# Tuning a minibinder against an archaeal NERD domain protein

A lysine sits in a surface loop of our target, a NERD domain-containing protein from a Thermoplasmata archaeon. It offers a binder several things at once: a positive charge, a hydrocarbon stem to lean on, and groups that can form hydrogen bonds.

The target sequence: MKLSNKEKERLAEDKFREWLNDNKIPFWYIQQDALTFSHAFKEEMTRRPDFIILLPNIGFIITDVEYKSPAKKYAEFQINVDETNRYCKLQEKYRLNIWYVFSDITNHFTVWYWIPVSKVREIGKDKNYGEYFGIPLDNFIVISKNQGIERLFSEMKKF

The starting 65-residue minibinder: GLRRYRAAFIEIISPEGDLRVLYPEPAVEVPDSVESEESDNGPFARYHKDGELIILHLDDKEIVQ

That lysine is target Lys72, and the starting binder surrounds it with Ala8, Phe9, Asn41, His57, Leu58 and Asp60. The interface also covers the target loop around Thr106 and a hydrophobic patch at Val111, Leu137 and Val142.

Every structure and binding outcome here is computed rather than measured. Each candidate is compared with the parent sequence, the best design up to that point.

## 1. Glu16Asp

Our model suggests that Glu16Asp has little effect on recognition of the target. This binder loop residue hydrogen-bonds to target Gln147 and Arg151 through its backbone, so a shorter side chain can keep both links. Neighboring Gly17 loses its backbone bond to Arg151 at no apparent cost. The parent sequence stays.

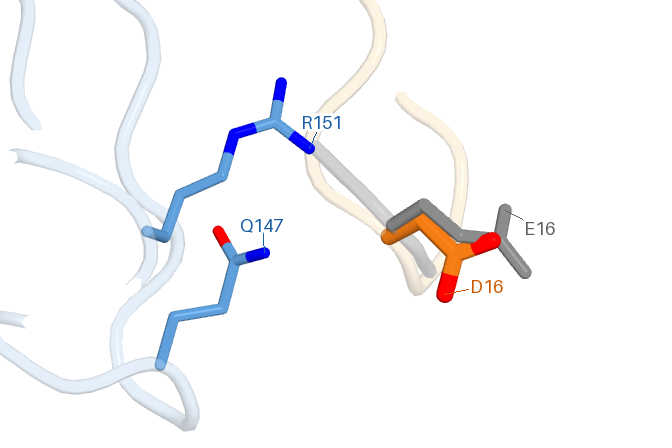
Glu16Asp, with the old side chain in gray, the new one in orange, and target Gln147 and Arg151 in blue. Only one of the repeated predictions is pictured each time, with dashes for its possible hydrogen bonds; the description keeps to bonds found in a majority of the models.

## 2. Glu37His + Leu58Tyr

For Glu37His + Leu58Tyr, the predicted consequence for complex formation is a loss. His37 gives up the glutamate's hydrogen bond to target His108, while Tyr58 keeps the backbone bond to target Lys72. Elsewhere, binder Arg46 gains hydrogen bonds, but Phe9 and Asp40 lose some packing. Neither mutation can be blamed alone, and both are dropped.

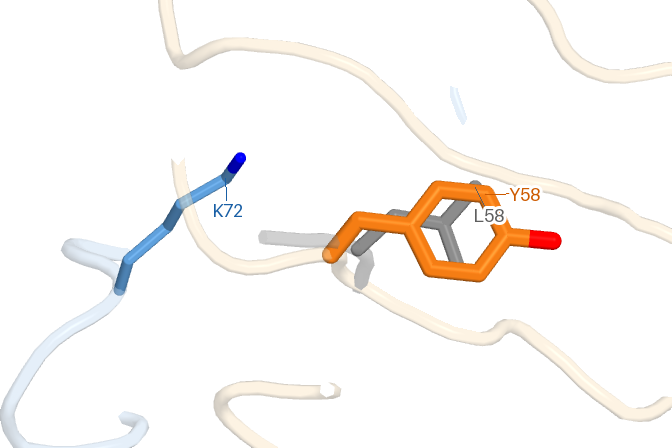
Leu58Tyr beside target Lys72.

## 3. Gly17Ala + Phe44Leu

In this binder, Gly17Ala + Phe44Leu is predicted to reduce binding sharply. In the parent sequence, Gly17 bonds to target Arg151 and the Phe44 ring rests on target Ile105 and Thr106. The variant cannot be placed reliably on the target, so there are no new contacts to explain the result. It is set aside.

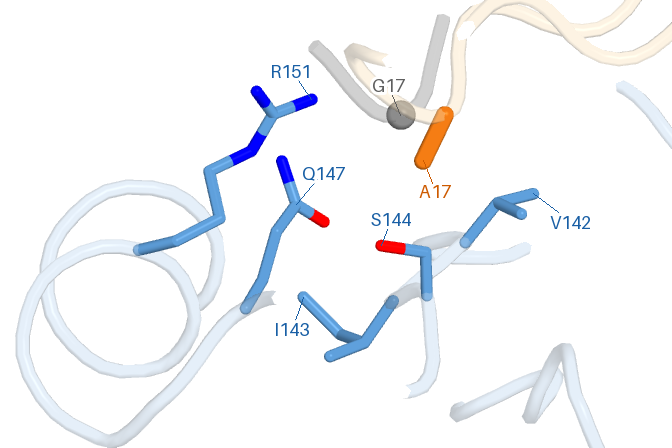
Gly17Ala near target Val142, Ser144, Gln147 and Arg151.

## 4. Glu38His

Here's what Glu38His does to this binder: it leaves predicted affinity about the same. The loop glutamate only grazes target Ile105, and histidine finds no lasting contact, so little seems to be at stake here. Glu38 stays.

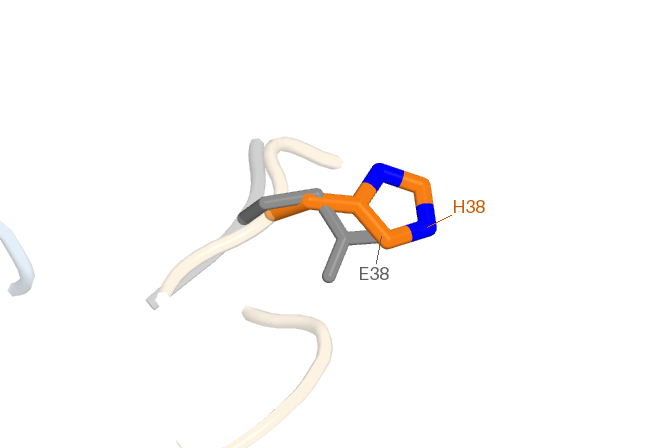
Glu38His, with no target residue close enough to draw.

## 5. Ile55Lys

The computed verdict on Ile55Lys is reduced binding. Like isoleucine, lysine packs from this binder strand against target Thr106 and Asn107, and it adds hydrogen bonds to Thr106 and Tyr113. However, binder Phe9 shifts from target Lys72 and Leu137 toward Lys73 and Tyr74. The new bonds may not repay that rearrangement, or the cost of drawing a charge out of water. Ile55 stays.

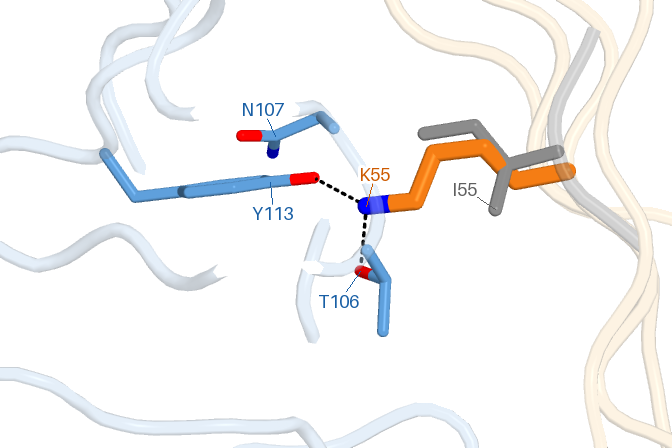
Ile55Lys with target Thr106, Asn107 and Tyr113.

## 6. Asp40Lys

The modeled effect of Asp40Lys on binding is strongly detrimental. Asp40, in a binder loop, forms a salt bridge with target Lys8. Its replacement hardly reaches Lys8 or Ser69, and several contacts elsewhere disappear. Turning an attraction into a pairing of positive charges is the likely cause, and the aspartate is retained.

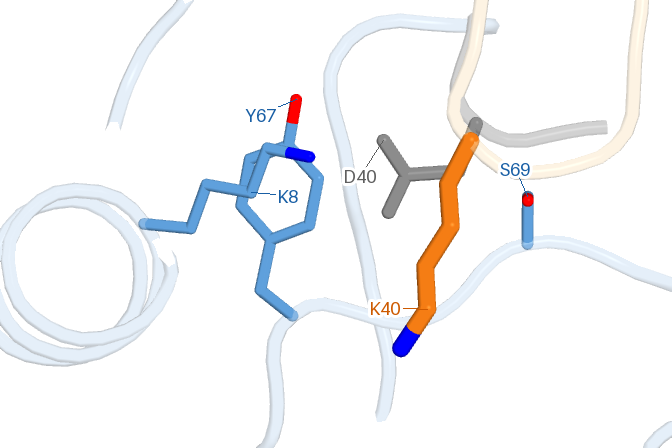
Asp40Lys with target Lys8, Tyr67 and Ser69.

## 7. Ile13Val

Our model suggests that Ile13Val leaves recognition of the target essentially unchanged. Both side chains are branched, hydrophobic and well suited to a strand, and both rest against target Val111. Isoleucine's extra carbon appears dispensable, but without a gain the parent sequence stands.

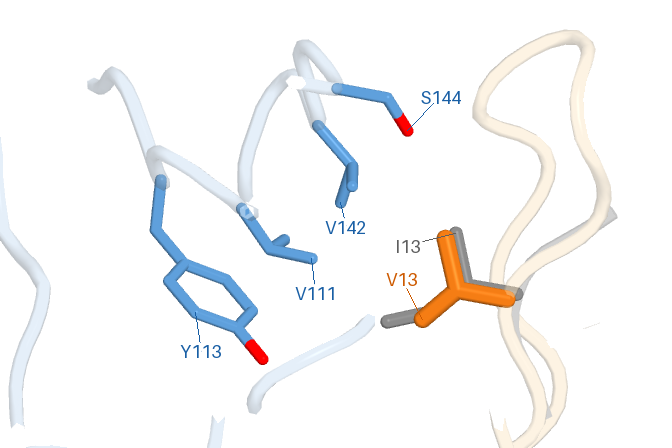
Ile13Val among target Val111, Tyr113, Val142 and Ser144.

## 8. Gly17Tyr

For Gly17Tyr, the expected consequence for complex formation is a large loss. Tyrosine lies against target Ser144 and Gln147, and the backbone bond to Arg151 disappears. Candidate 1 loses that bond harmlessly, so a better explanation may be that this strand position needs glycine's small size or backbone freedom. Glycine stays.

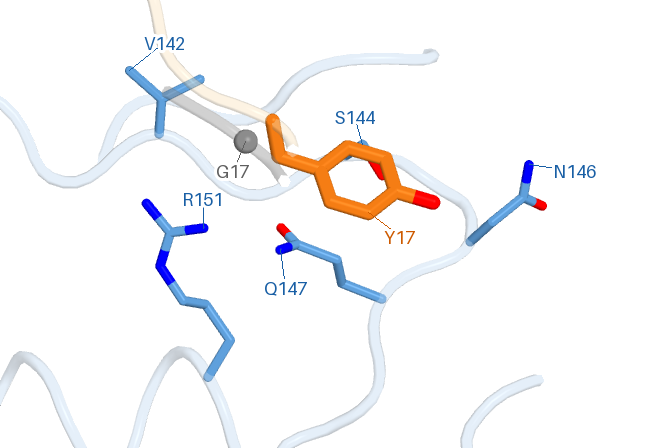
Gly17Tyr near target Val142, Ser144, Gln147 and Arg151.

## 9. Gly42Asp

In this binder, Gly42Asp greatly reduces predicted binding. Gly42 lies in a loop just brushing target Lys72, where an acid might seem welcome, yet the variant yields no trustworthy bound structure. Perhaps the loop needs a shape or a close fit that only glycine allows, though no contacts confirm it. The mutation is discarded.

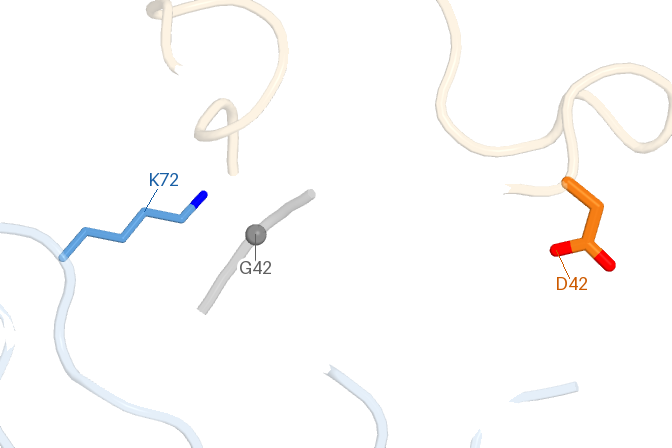
Gly42Asp near target Lys72, with the variant laid onto the parent sequence's pose.

## 10. Arg46Ser + Glu52Val

Here's what Arg46Ser + Glu52Val does to this binder: it raises predicted affinity. Arg46 packs against target Asn107 and His108 and hydrogen-bonds to the latter, whereas serine only skims that loop. Position 52 has no stable target contact before or after. Binder Gly17 and Glu37 also lose hydrogen bonds, and Asp60 loses its salt bridge to target Lys72.

These contacts do not explain the gain. Valine's preference for strands might help, but neither mutation is tested alone. Both enter the parent sequence.

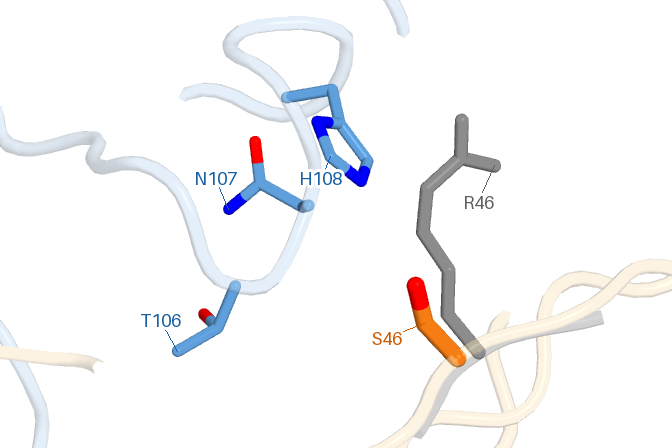
Arg46Ser with target Thr106, Asn107 and His108.

## 11. Asp59Gln

The predicted verdict on Asp59Gln is improved binding. The aspartate in this binder loop makes no persistent target contact, and glutamine only brushes target Lys72, which explains little. Removing a charge next to binder Asp60 may ease repulsion within the loop. Gln59 is carried forward.

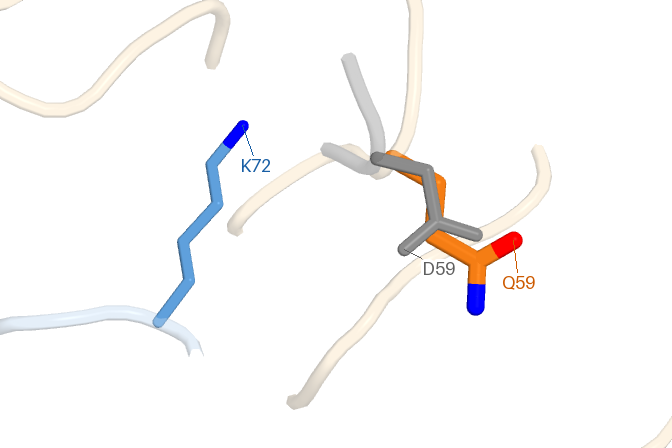
Asp59Gln beside target Lys72.

## 12. Phe9Tyr + Glu38Ala

The computed effect of Phe9Tyr + Glu38Ala on binding is roughly neutral. Phe9 sits against target Lys72, Ala75 and Leu137. Tyrosine instead contacts Ala71, Lys73, Tyr74 and Ala75, and hydrogen-bonds to the Ala71 backbone. Binder position 38 remains at the fringe. This looks like an even trade of contacts between two aromatic rings, and neither mutation is kept.

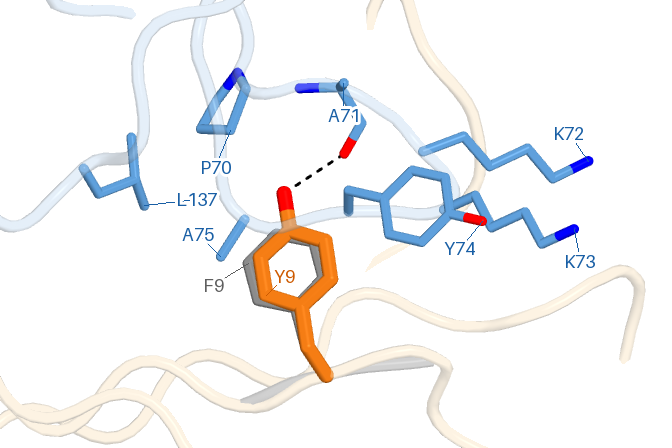
Phe9Tyr with target Pro70 through Ala75 and Leu137.

## 13. Phe9Val + Leu19Met

Our model suggests that Phe9Val + Leu19Met severely hinders recognition of the target. Valine still touches target Lys72 and Ala75 but falls short of Leu137, while Met19 preserves leucine's contacts with target Leu137 and Val142. Tyr9 also lacks the Leu137 contact, so losing the ring's broad surface is a more plausible cause, although the flexible methionine may contribute. Both are dropped.

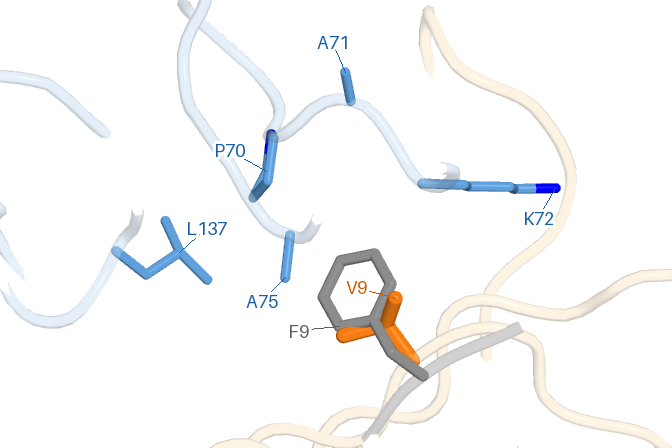
Phe9Val with target Pro70, Ala71, Lys72, Ala75 and Leu137.

## 14. Gly17Glu + Tyr23Leu

For Gly17Glu + Tyr23Leu, the modeled consequence for complex formation is a steep loss. Neither new residue holds on to the target, so Tyr23's packing against target Ala75 is gone. Binder Glu16 loses its backbone bonds to target Gln147 and Arg151, and binder Asp18 ends up near the like charge of target Glu155. This fits a need for glycine at position 17, though Leu23 may share the blame. The parent sequence stands.

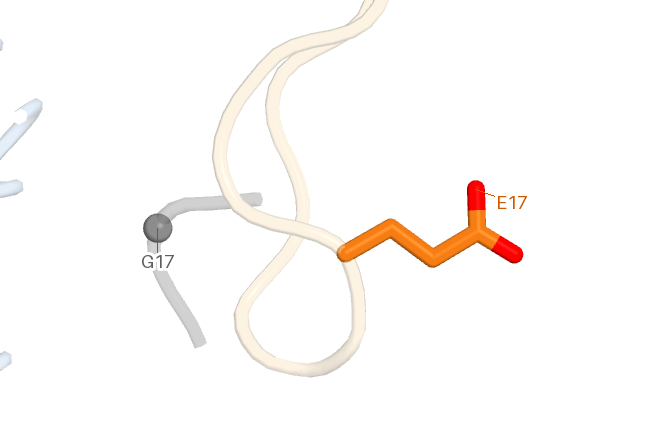
Gly17Glu, with the old binder laid onto the new pose and no target residue close enough to draw.

## 15. Ala8Asn

In this binder, Ala8Asn is predicted to boost binding. Alanine scarcely reaches target Lys72, whereas asparagine hydrogen-bonds to that residue's backbone and packs against Lys73. Binder Phe9 adds contact with target Ala71, and hydrogen bonds appear from binder Pro15 to target Ser144 and from binder Tyr23 to the backbone of target Ala75. A short amide seems well matched to this loop's available backbone groups. Asn8 joins the parent sequence.

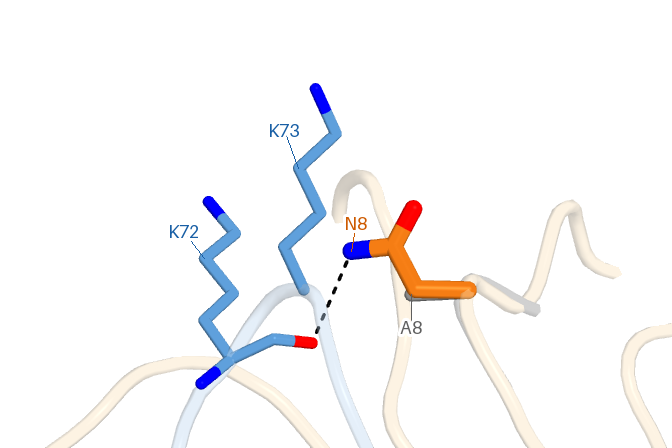
Ala8Asn beside target Lys72 and Lys73.

## 16. Asn41Tyr

Here's what Asn41Tyr does to this binder: it lowers expected affinity. Both side chains pack against target Ser69, Pro70 and Ala71, but only asparagine hydrogen-bonds to the backbone of Ser69 and Pro70. Binder Tyr23 and Asp40 lose hydrogen bonds too. Bulk apparently cannot replace a well-placed amide in this loop, and Asn41 stays.

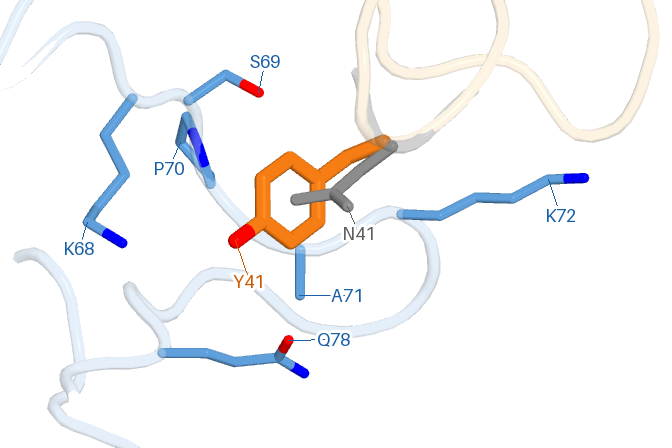
Asn41Tyr with target Lys68 through Lys72 and Gln78.

## 17. Pro15Asp + Glu38Gln

The modeled verdict on Pro15Asp + Glu38Gln is reduced binding. Asp15 keeps the backbone bond to target Ser144, and Gln38 stays at the edge of target Ile105. Binder Phe9 loses touch with target Ala71, but the contacts otherwise say little. Since position 38 tolerates histidine, the loss of proline's rigidity is a reasonable but unproven suspect. Neither mutation is adopted.

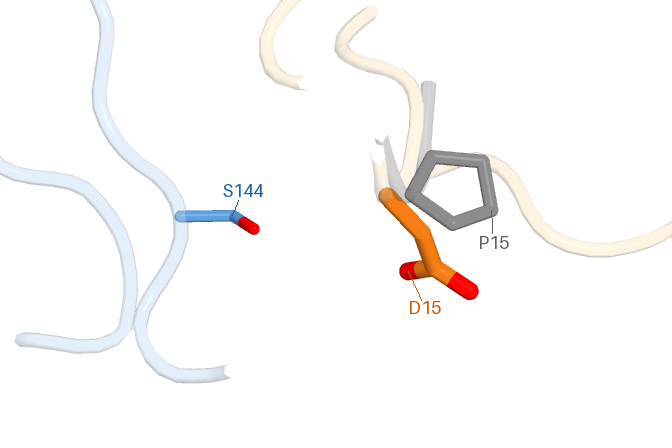
Pro15Asp beside target Ser144.

## 18. Ser39Asp + Gln59Arg

The predicted effect of Ser39Asp + Gln59Arg on binding is detrimental. Serine makes only glancing contacts, while Asp39 packs against target Ile105 but brings a negative charge close to target Asp104. Arg59 loses the backbone bond that Gln59 now makes to target Lys72. Either change could be responsible, and both are left behind.

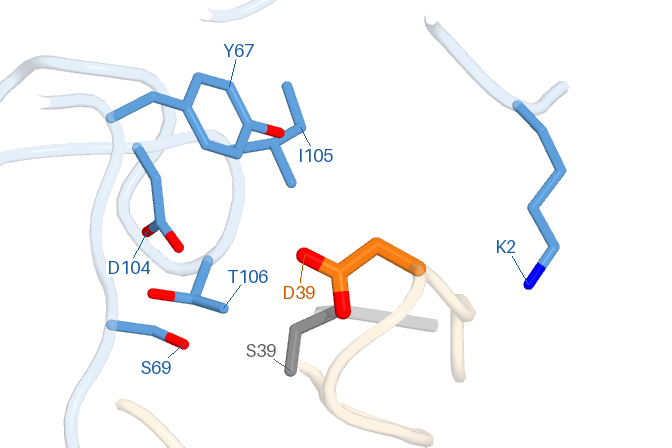
Ser39Asp near target Ser69, Asp104, Ile105 and Thr106.

## What this target wants from a binder

The best design overall is candidate 15, which carries Ala8Asn + Arg46Ser + Glu52Val + Asp59Gln. It is predicted to bind far better than the starting design, with a confidently modeled interface.

Its sequence: GLRRYRANFIEIISPEGDLRVLYPEPAVEVPDSVESEESDNGPFASYHKDGVLIILHLQDKEIVQ

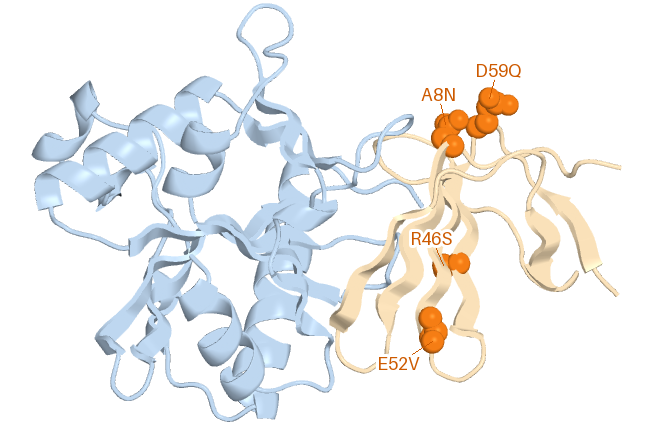
The final complex, with the target in pale blue, the binder in pale orange, and side chains that differ from the start as orange spheres.

Along the target loop from Ser69 to Ala75, the predictions favor hydrogen bonds to the backbone, supplied by the short amides of binder Asn8 and Asn41 and by Tyr23. They also appear to favor an aromatic ring at binder position 9, and they prefer glutamine to aspartate at 59. An acid at binder position 40 complements target Lys8.

The packing comes largely from binder Phe44, Ile55 and His57 around target Thr106, and from binder Ile13 and Leu19 on the hydrophobic patch, where valine serves about as well at 13. Binder Glu11 bonds to target Tyr113, and the backbone of binder Pro15 and Glu16 engages target Ser144, Gln147 and Arg151. Binder Ser46 and Val52 are favored as a pair, for reasons the contacts leave open.

The predictions argue against replacing binder Gly17 or Gly42, putting lysine at 40 or 55, or swapping the amide at 41 for a bulky ring. More tentatively, they discourage a small side chain at 9 and an acid beside target Asp104.